The target was an anti-anti-sigma factor from Asanoa.

Target sequence: MGTVLVTERDQLGVVVVEVRGDVGATDAADLRAALVRAIRHTDSTQVIVDLRGAGHIEPEGIGAVVAGADVASDSGISMTVREAAPDVAEQLLVAGLPRAQVSPAARV

Starting minibinder sequence: MSEEERLSEEELMREFDEKGRAWWERYMREVAAERGISEEELEEIKRRYRLGRLPFESSSEFERAVEEFLRERGRR

The predicted pose of the binder on its target:
Amino acid sequence: MGTVLVTERDQLGVVVVEVRGDVGATDAADLRAALVRAIRHTDSTQVIVDLRGAGHIEPEGIGAVVAGADVASDSGISMTVREAAPDVAEQLLVAGLPRAQVSPAARV
Amino acid sequence: MSEEERLSEEELMREFDEKGRAWWERYMREVAAERGISEEELEEIKRRYRLGRLPFESSSEFERAVEEFLRERGRR
């Protein structure tokens, strides 16, 4: 049971990395690679990590997202997490992701 | 803005791993603190279980090492 990472570019040129499934130790390396590629290839000052389909995320995965946000920031790119379940959003905030970069799951 | 975007994927991976290692070191210290493990004890755990040598180590392996360390000393 692995993670599926879907990368796409929206109409504004923003690269969106969608995470589907659980993120464990063996998946963190794939997530790292996807985030680096997103930072390298976005046509925008933004990269989005969409966690709508994500399940449980191990600390390695949480750390990968936080590290990715730091790398993006150094490159002048804002990495924003959206659609995170409340527990995942809390994990990210505790791990050091700024609150401004986390949008909770919006079910309207 | 692309002048600094000349960083290759390889260069970005290297920066990622540096930040990831720093994050991982902080994570280990936070877990140790929550379990009442001193900095000296954490260094012992890292040496004994060969942890902290690579970025992105397994959190379950680290947690298992902490549990075993505490169990051997009659702590929980």

All structures and substitution effects described here were predicted by computation, and none was measured experimentally.

## Design 1: F16V and Y27P

Introduced together into the binder's first helix, F16V and Y27P were predicted to be severely damaging. Binder Phe16 had lain between two target helices, against residues including Leu35, Val36 and Val71, while binder Tyr27 had rested on target Pro59. No reliable binding arrangement emerged for the variant. Proline lacks the amide hydrogen needed for helical hydrogen bonding and may have distorted the helix, although the pair did not separate this from the loss of the rings. The starting sequence was retained.

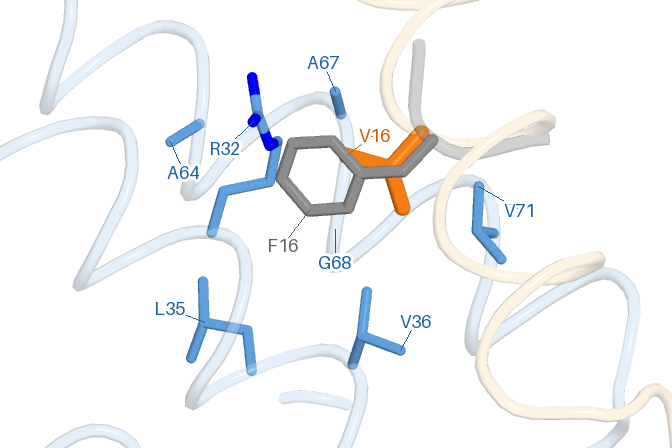
F16V, with the old side chain in gray, the new one in orange, and target residues including Arg32, Val36 and Val71 in blue. Only one of the repeated predictions is pictured each time, with dashes for its possible hydrogen bonds; only those that persist from model to model count as bonds in the text.

## Design 2: M13W and F16Q

The combination of M13W and F16Q was predicted to be damaging and was discarded. Binder Trp13 touched the same target residues as methionine had: Arg32, Ala33 and Val36. Binder Gln16 formed hydrogen bonds to target Arg32 and the Ala64 backbone, but gave up packing against Leu35, Ala67 and Gly68. Burying a polar amide in this largely nonpolar groove may have been costly, as may accommodating the bulkier tryptophan.

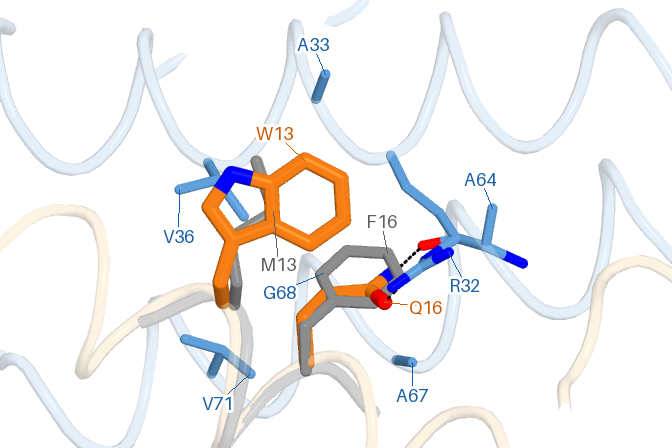
F16Q and M13W beside target residues including Arg32, Ala33, Val36 and Ala64.

## Design 3: F16V

On its own, F16V was predicted to be tolerated, leaving the starting sequence as the best design so far. Valine reached only Arg32, Val36 and Val71 of the target, while binder Glu15 gained contact with Val71. A small hydrophobic side chain apparently sufficed here. This implicated Y27P, alone or in combination, in the damage seen in Design 1.

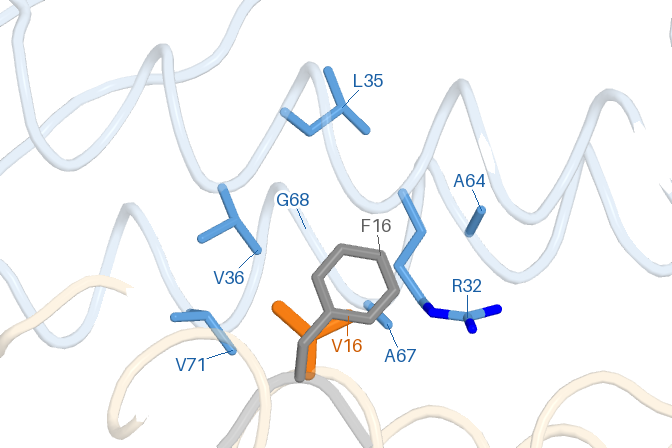
F16V among target residues including Arg32, Leu35, Val36 and Val71.

## Design 4: S59F

In the binder's third helix, S59F was predicted to be damaging, so serine stayed. Phenylalanine preserved the packing against target Pro59 and the backbone hydrogen bond to Glu60, but had no hydroxyl for serine's second bond to that residue. Binder Trp23 and Tyr27 also lost contact with target Pro59. These losses apparently outweighed new packing of binder Phe56 against target Gly63 and Ala67.

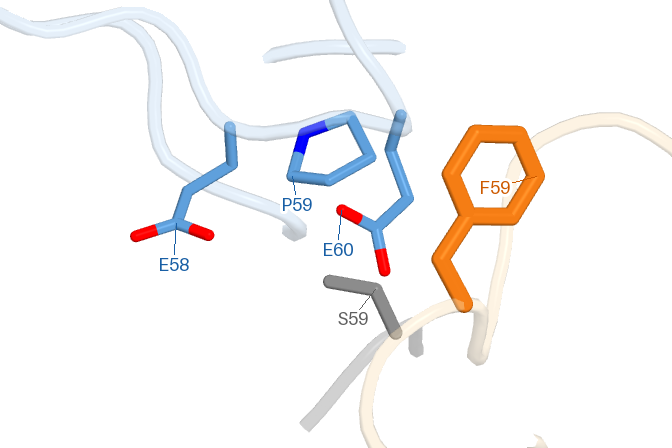
S59F with target Glu58, Pro59 and Glu60.

## Design 5: E15R and S60K

Together, E15R and S60K were predicted to be advantageous. Binder Glu15 had placed a negative charge near target Asp74; arginine removed that pairing and only grazed target Val71. Binder Ser60 had lacked a stable partner, whereas lysine formed a salt bridge with target Glu58. Both substitutions suited acidic parts of the target, though their separate contributions were unresolved. This became the best design so far.

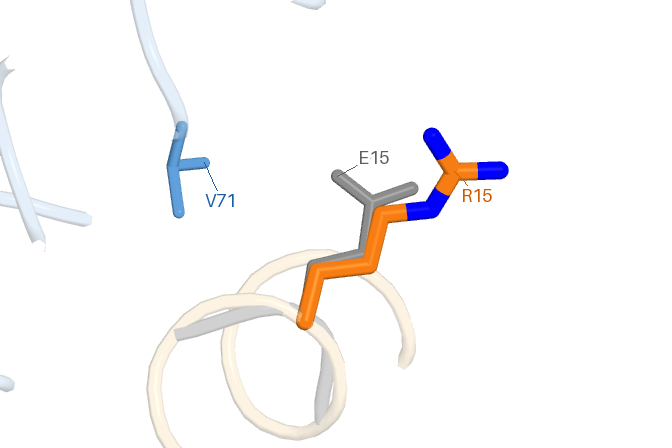
E15R near target Val71.

## Design 6: F16W and S58N

Pairing F16W with S58N was predicted to be strongly damaging relative to Design 5, and neither was kept. Despite its size, binder Trp16 lost phenylalanine's contacts with target Leu35 and Gly68, suggesting that the larger ring fitted the groove poorly. Binder Asn58, like serine before it, merely brushed target Ala25 and Glu60, but an effect on its own loop could not be excluded.

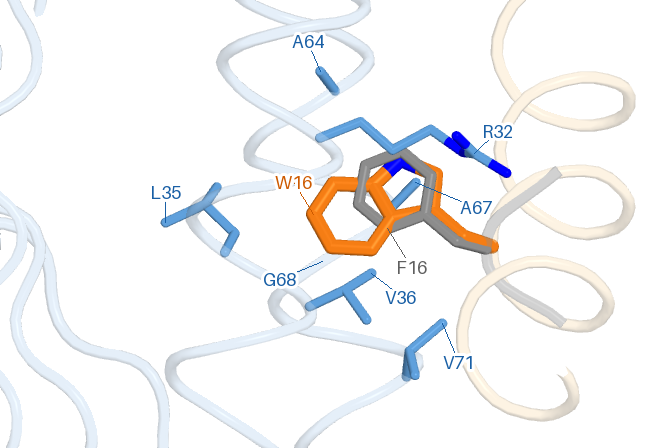
F16W with target residues including Leu35, Val36, Gly68 and Val71.

## Design 7: L7V and S58A

The loop substitutions L7V and S58A were predicted to be damaging and were dropped. Binder residue 7 kept its backbone hydrogen bond to target Arg40, and binder Ala58 gained one to target Glu60, so the contacts did not explain the result. Serine just before a helix often stabilizes its first turn; losing that role was one possible cost shared with Design 6.

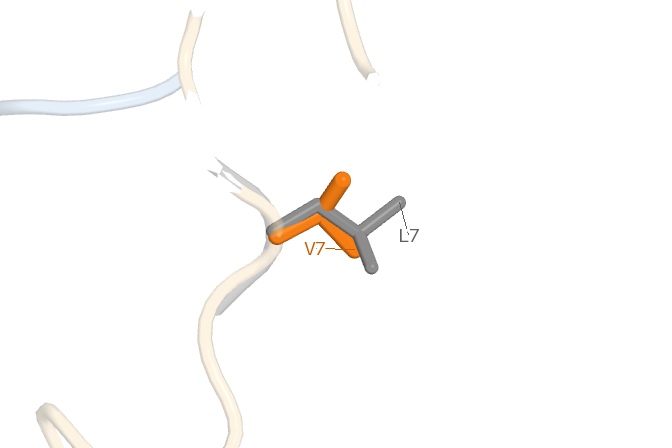
L7V, with no target residue close enough to be shown.

## Design 8: K19L and S59H

A design carrying K19L and S59H was predicted to be severely damaging to binding. Binder Leu19, in the first helix, packed against the target but could not reproduce lysine's salt bridges to Asp70 and Asp74, although binder Arg15 now paired with Asp74. Binder His59 maintained hydrogen bonds to target Glu58 and Glu60, while binder Trp23 lost its bond to the target Ala95 backbone. Lost charge pairing, added bulk at position 59, or both could have been responsible. Design 5 was retained.

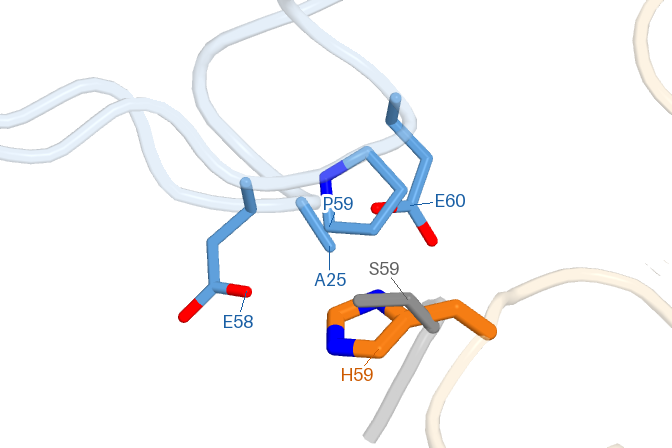
S59H alongside target Ala25, Glu58, Pro59 and Glu60.

## Design 9: K19R and S59E

K19R combined with S59E was predicted to be highly damaging and was set aside. Binder Arg19 preserved the salt bridges to target Asp70 and Asp74. Binder Glu59, however, put a carboxylate beside target Glu58 and Glu60, where serine had offered a hydrogen-bonding hydroxyl. Charge repulsion was the likeliest explanation, although binder Glu9 also lost contacts with target Arg40 and His41.

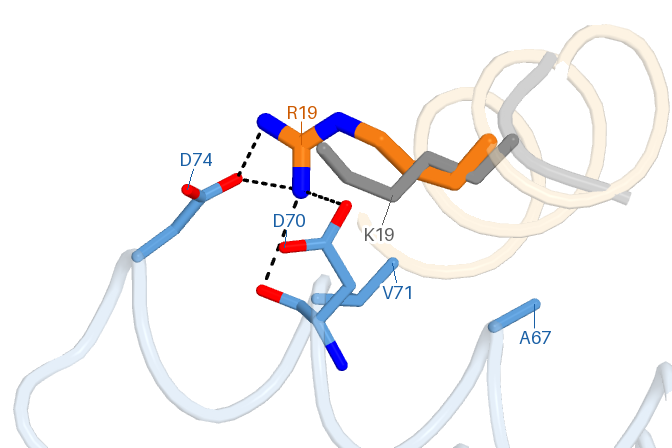
K19R with target Ala67, Asp70, Val71 and Asp74.

## Design 10: W23Y

The single substitution W23Y, in the first helix, was predicted to be damaging. Binder Trp23 had covered target Pro59, Gly63, Val66 and Ala95 and donated a hydrogen bond to the Ala95 backbone. Tyrosine bonded to the Pro59 backbone instead and no longer packed against Pro59 or Val66. The broader indole ring evidently suited this nonpolar patch better, and tryptophan was kept.

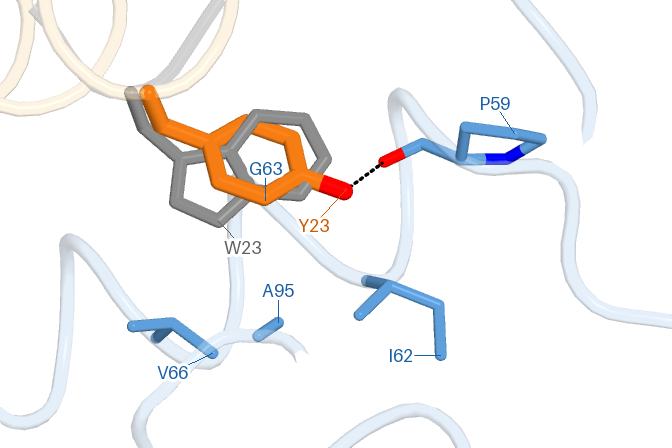
W23Y amid target Pro59, Ile62, Gly63, Val66 and Ala95.

## Design 11: E9D and K60R

E9D and K60R were predicted to be strongly damaging, although both conserved charge. In the first helix, the shorter binder Asp9 gained a salt bridge with target Arg40 but lost glutamate's packing on Val36 and hydrogen bond to His41. Binder Arg60 still paired with target Glu58, and binder Phe56 shifted from target Gly63 to Arg32. Reduced reach at position 9 may have mattered, but the contacts did not clearly account for so large an effect. Neither substitution was adopted.

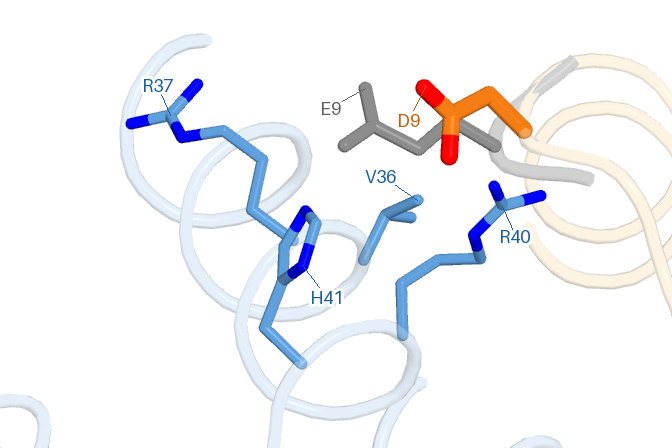
E9D next to target Val36, Arg37, Arg40 and His41.

## Design 12: G20F

Within the first helix, G20F was predicted to be advantageous. Binder Gly20 had scarcely reached target Ala67, whereas phenylalanine lay against Glu60, Gly63 and Ala64. Small residues such as glycine and alanine leave a helix surface open to an aromatic ring, so the substitution probably filled unused space. Binder Phe16 lost contact with target Leu35, and binder Phe56 with target Gly63, but the balance was favorable. G20F joined E15R and S60K in the best design so far.

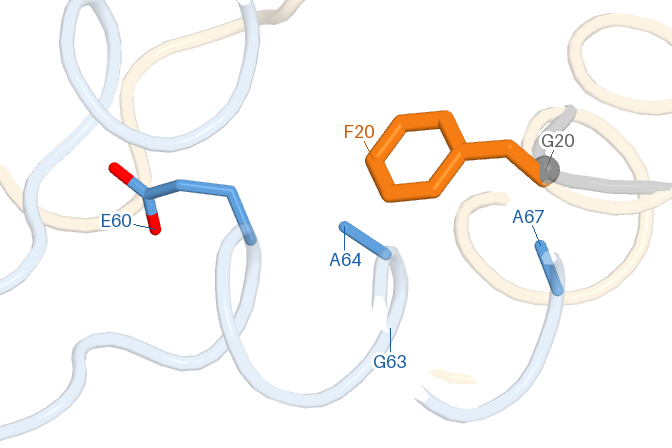
G20F with target Glu60, Gly63, Ala64 and Ala67.

## Design 13: M13Q and W24F

Compared with Design 12, M13Q plus W24F was predicted to be damaging and was not carried forward. Binder Gln13 still touched target Arg32 but lost methionine's contacts with Ala33 and Val36. Binder Phe24 had no lasting contact where tryptophan had met target Glu60, and neighboring binder Trp23 stopped packing against target Ala95. Both substitutions thinned the packing along the first helix, and either could have contributed.

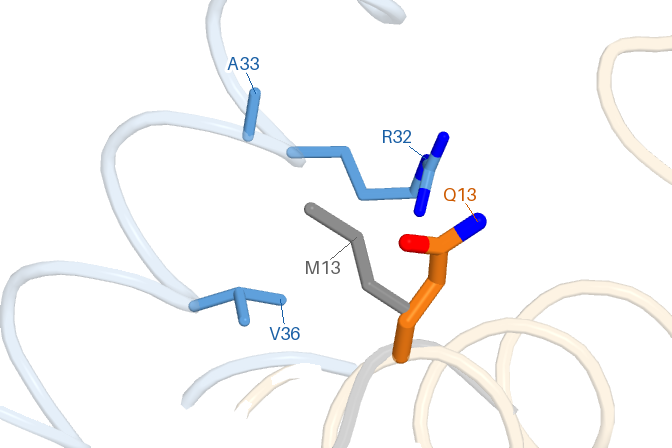
M13Q beside target Arg32, Ala33 and Val36.

## Design 14: R21Q

R21Q was predicted to be tolerated. Neither arginine nor glutamine at this first-helix position made a persistent contact with the target, which probably explained why removing the charge mattered little. Binder Phe20 gained contact with target Ala67 without appreciable benefit, and Design 12 remained the best design so far.

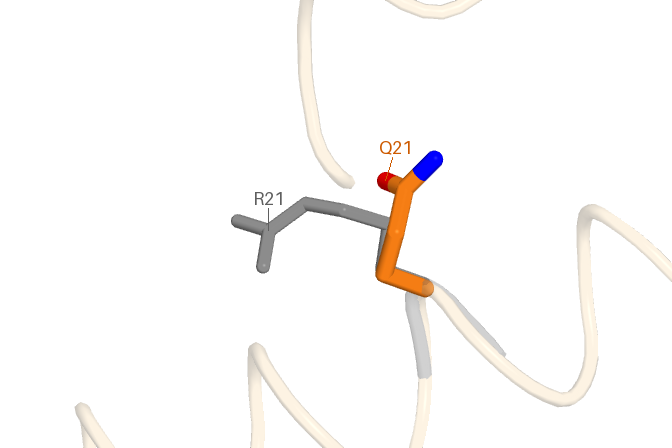
R21Q, with no target residue near enough to be drawn.

## Design 15: F16V and G52E

When F16V was combined with G52E, the pair was predicted to be advantageous, and both were carried forward. Binder Val16 kept target Arg32 and Val36 as partners and exchanged Ala64, Ala67 and Gly68 for Val71. Binder Glu52, in a loop, stayed free of stable target contacts, as glycine had. Elsewhere, binder Arg15, Phe20 and Phe56 gained packing against target Val71, Arg32 and Ala25, respectively, while binder Lys19 left Val71.

F16V had been neutral in Design 3, when position 20 was glycine. The smaller side chain may now have made room for Phe20, one helical turn away, but an indirect benefit from G52E was also possible.

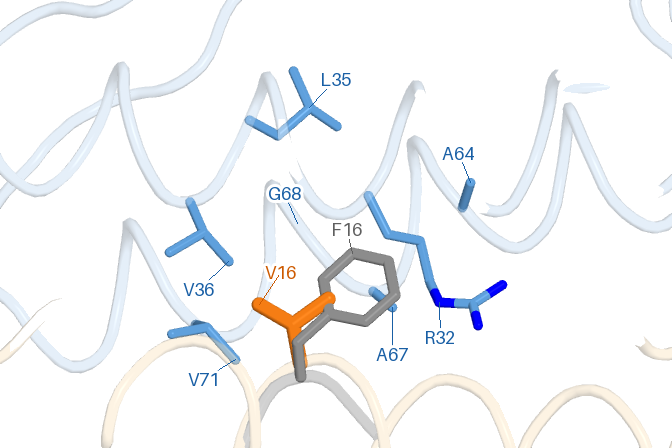
F16V near target residues including Arg32, Val36, Ala64 and Val71.

## Design 16: L12Y and Y27L

Relative to Design 15, L12Y with Y27L was predicted to be severely damaging and was rejected. Binder Tyr12 kept leucine's contacts with target Val36, Ile39 and Arg40, adding Val71 and a hydrogen bond to Ser75. Binder Leu27 hardly reached target Pro59, on which tyrosine had rested. Binder Glu9 also lost its bond to target His41, and binder Phe56 its contact with target Ala25. Weaker coverage of Pro59 or displacement by the larger Tyr12 may have outweighed the added contacts.

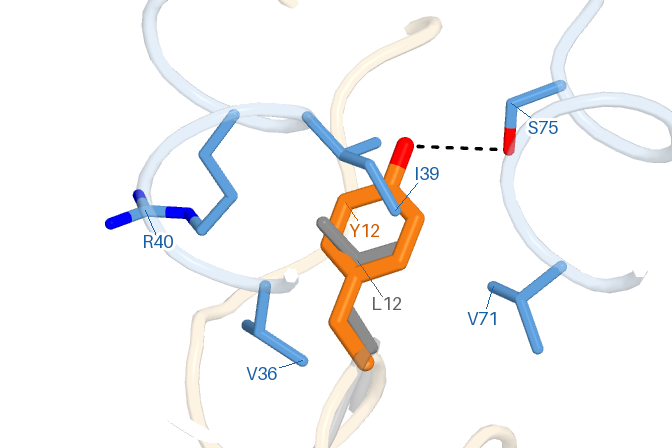
L12Y among target Val36, Ile39, Arg40, Val71 and Ser75.

## Design 17: K19R

Tested alone, K19R was predicted to be tolerated, and lysine was retained. Binder Arg19 kept the salt bridge to target Asp70 and added one to Asp74, but no longer packed against Asp70. Exposed salt bridges often yield little because water competes for the charges. Although the background differed, this result strengthened the case against S59E in Design 9.

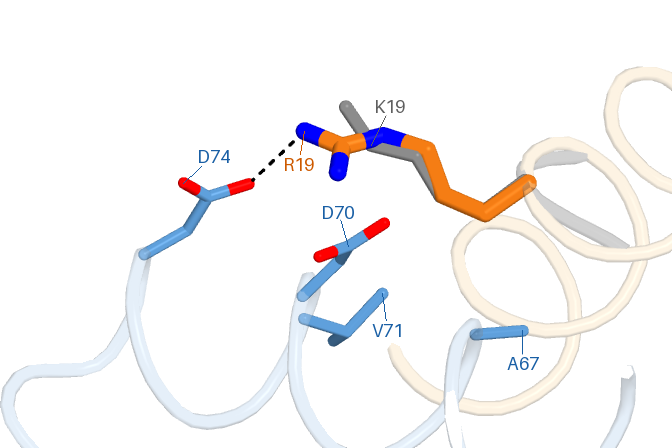
K19R alongside target Ala67, Asp70, Val71 and Asp74.

## Design 18: R6L and K19T

R6L and K19T were jointly predicted to be neutral and were not adopted. In the binder's opening loop, leucine gave up the hydrogen bonds from Arg6 to the backbone of target Ile39, Arg40 and Thr42, but also removed a positive charge near Arg40. Binder Thr19 kept the packing against target Ala67 and Asp70 without the salt bridge. Relief of repulsion may have offset the losses, or those polar contacts may have contributed little.

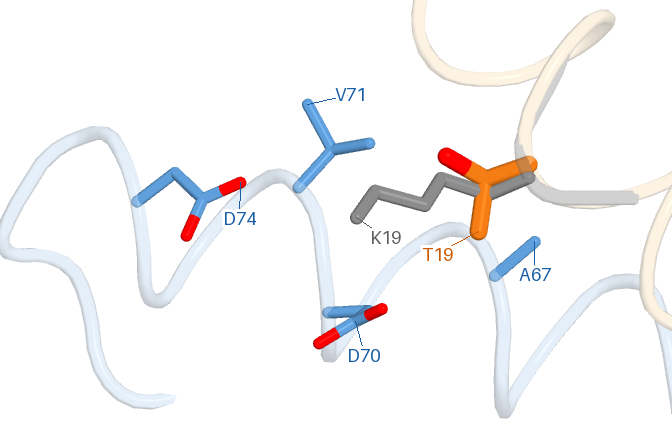
K19T with target Ala67, Asp70, Val71 and Asp74.

## What the predictions favor

Design 15 was the best overall. It carried E15R, F16V, G20F, G52E and S60K, which together were predicted to be highly advantageous relative to the start.

Final sequence: MSEEERLSEEELMRRVDEKFRAWWERYMREVAAERGISEEELEEIKRRYRLERLPFESSKEFERAVEEFLRERGRR

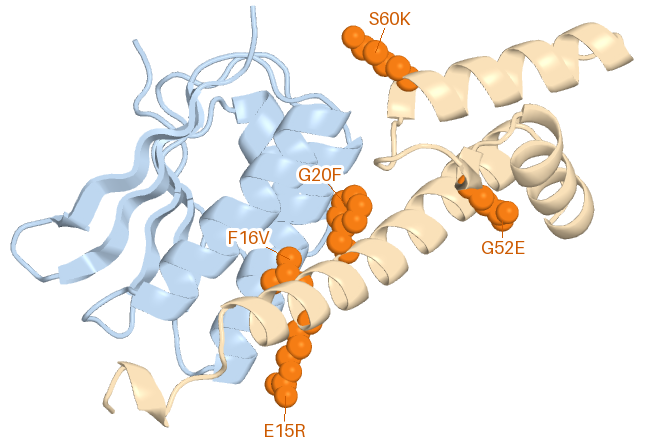
The final complex, with the target in pale blue, the binder in pale orange and the substituted side chains as orange spheres.

The predictions favored a binder helix presenting a hydrophobic face to two target helices. Binder Leu12, Met13 and Val16 covered the region around target Val36, while the aromatic binder residues Phe20, Trp23, Trp24 and Tyr27 covered the stretch from target Pro59 to Ala64. Single substitutions supported phenylalanine at position 20 and tryptophan at 23, and suggested that a small nonpolar residue was enough at 16.

Around this core, the predictions favored a small hydrogen-bond donor at binder position 59 and lysine at 60, facing target Glu58 and Glu60, together with removal of the negative charge at 15 near target Asp74. Binder Glu9 bonded to target His41, and binder Asp17, which was never varied, paired with target Arg32. Position 19 accepted lysine, arginine or, alongside R6L, threonine.

The predictions argued directly against phenylalanine at binder position 59 and tyrosine at 23. Less certainly, because the evidence came from paired substitutions, they disfavored glutamate or histidine at 59, glutamine or tryptophan at 16, proline within the first helix, and replacement of binder Met13, Tyr27 or Ser58.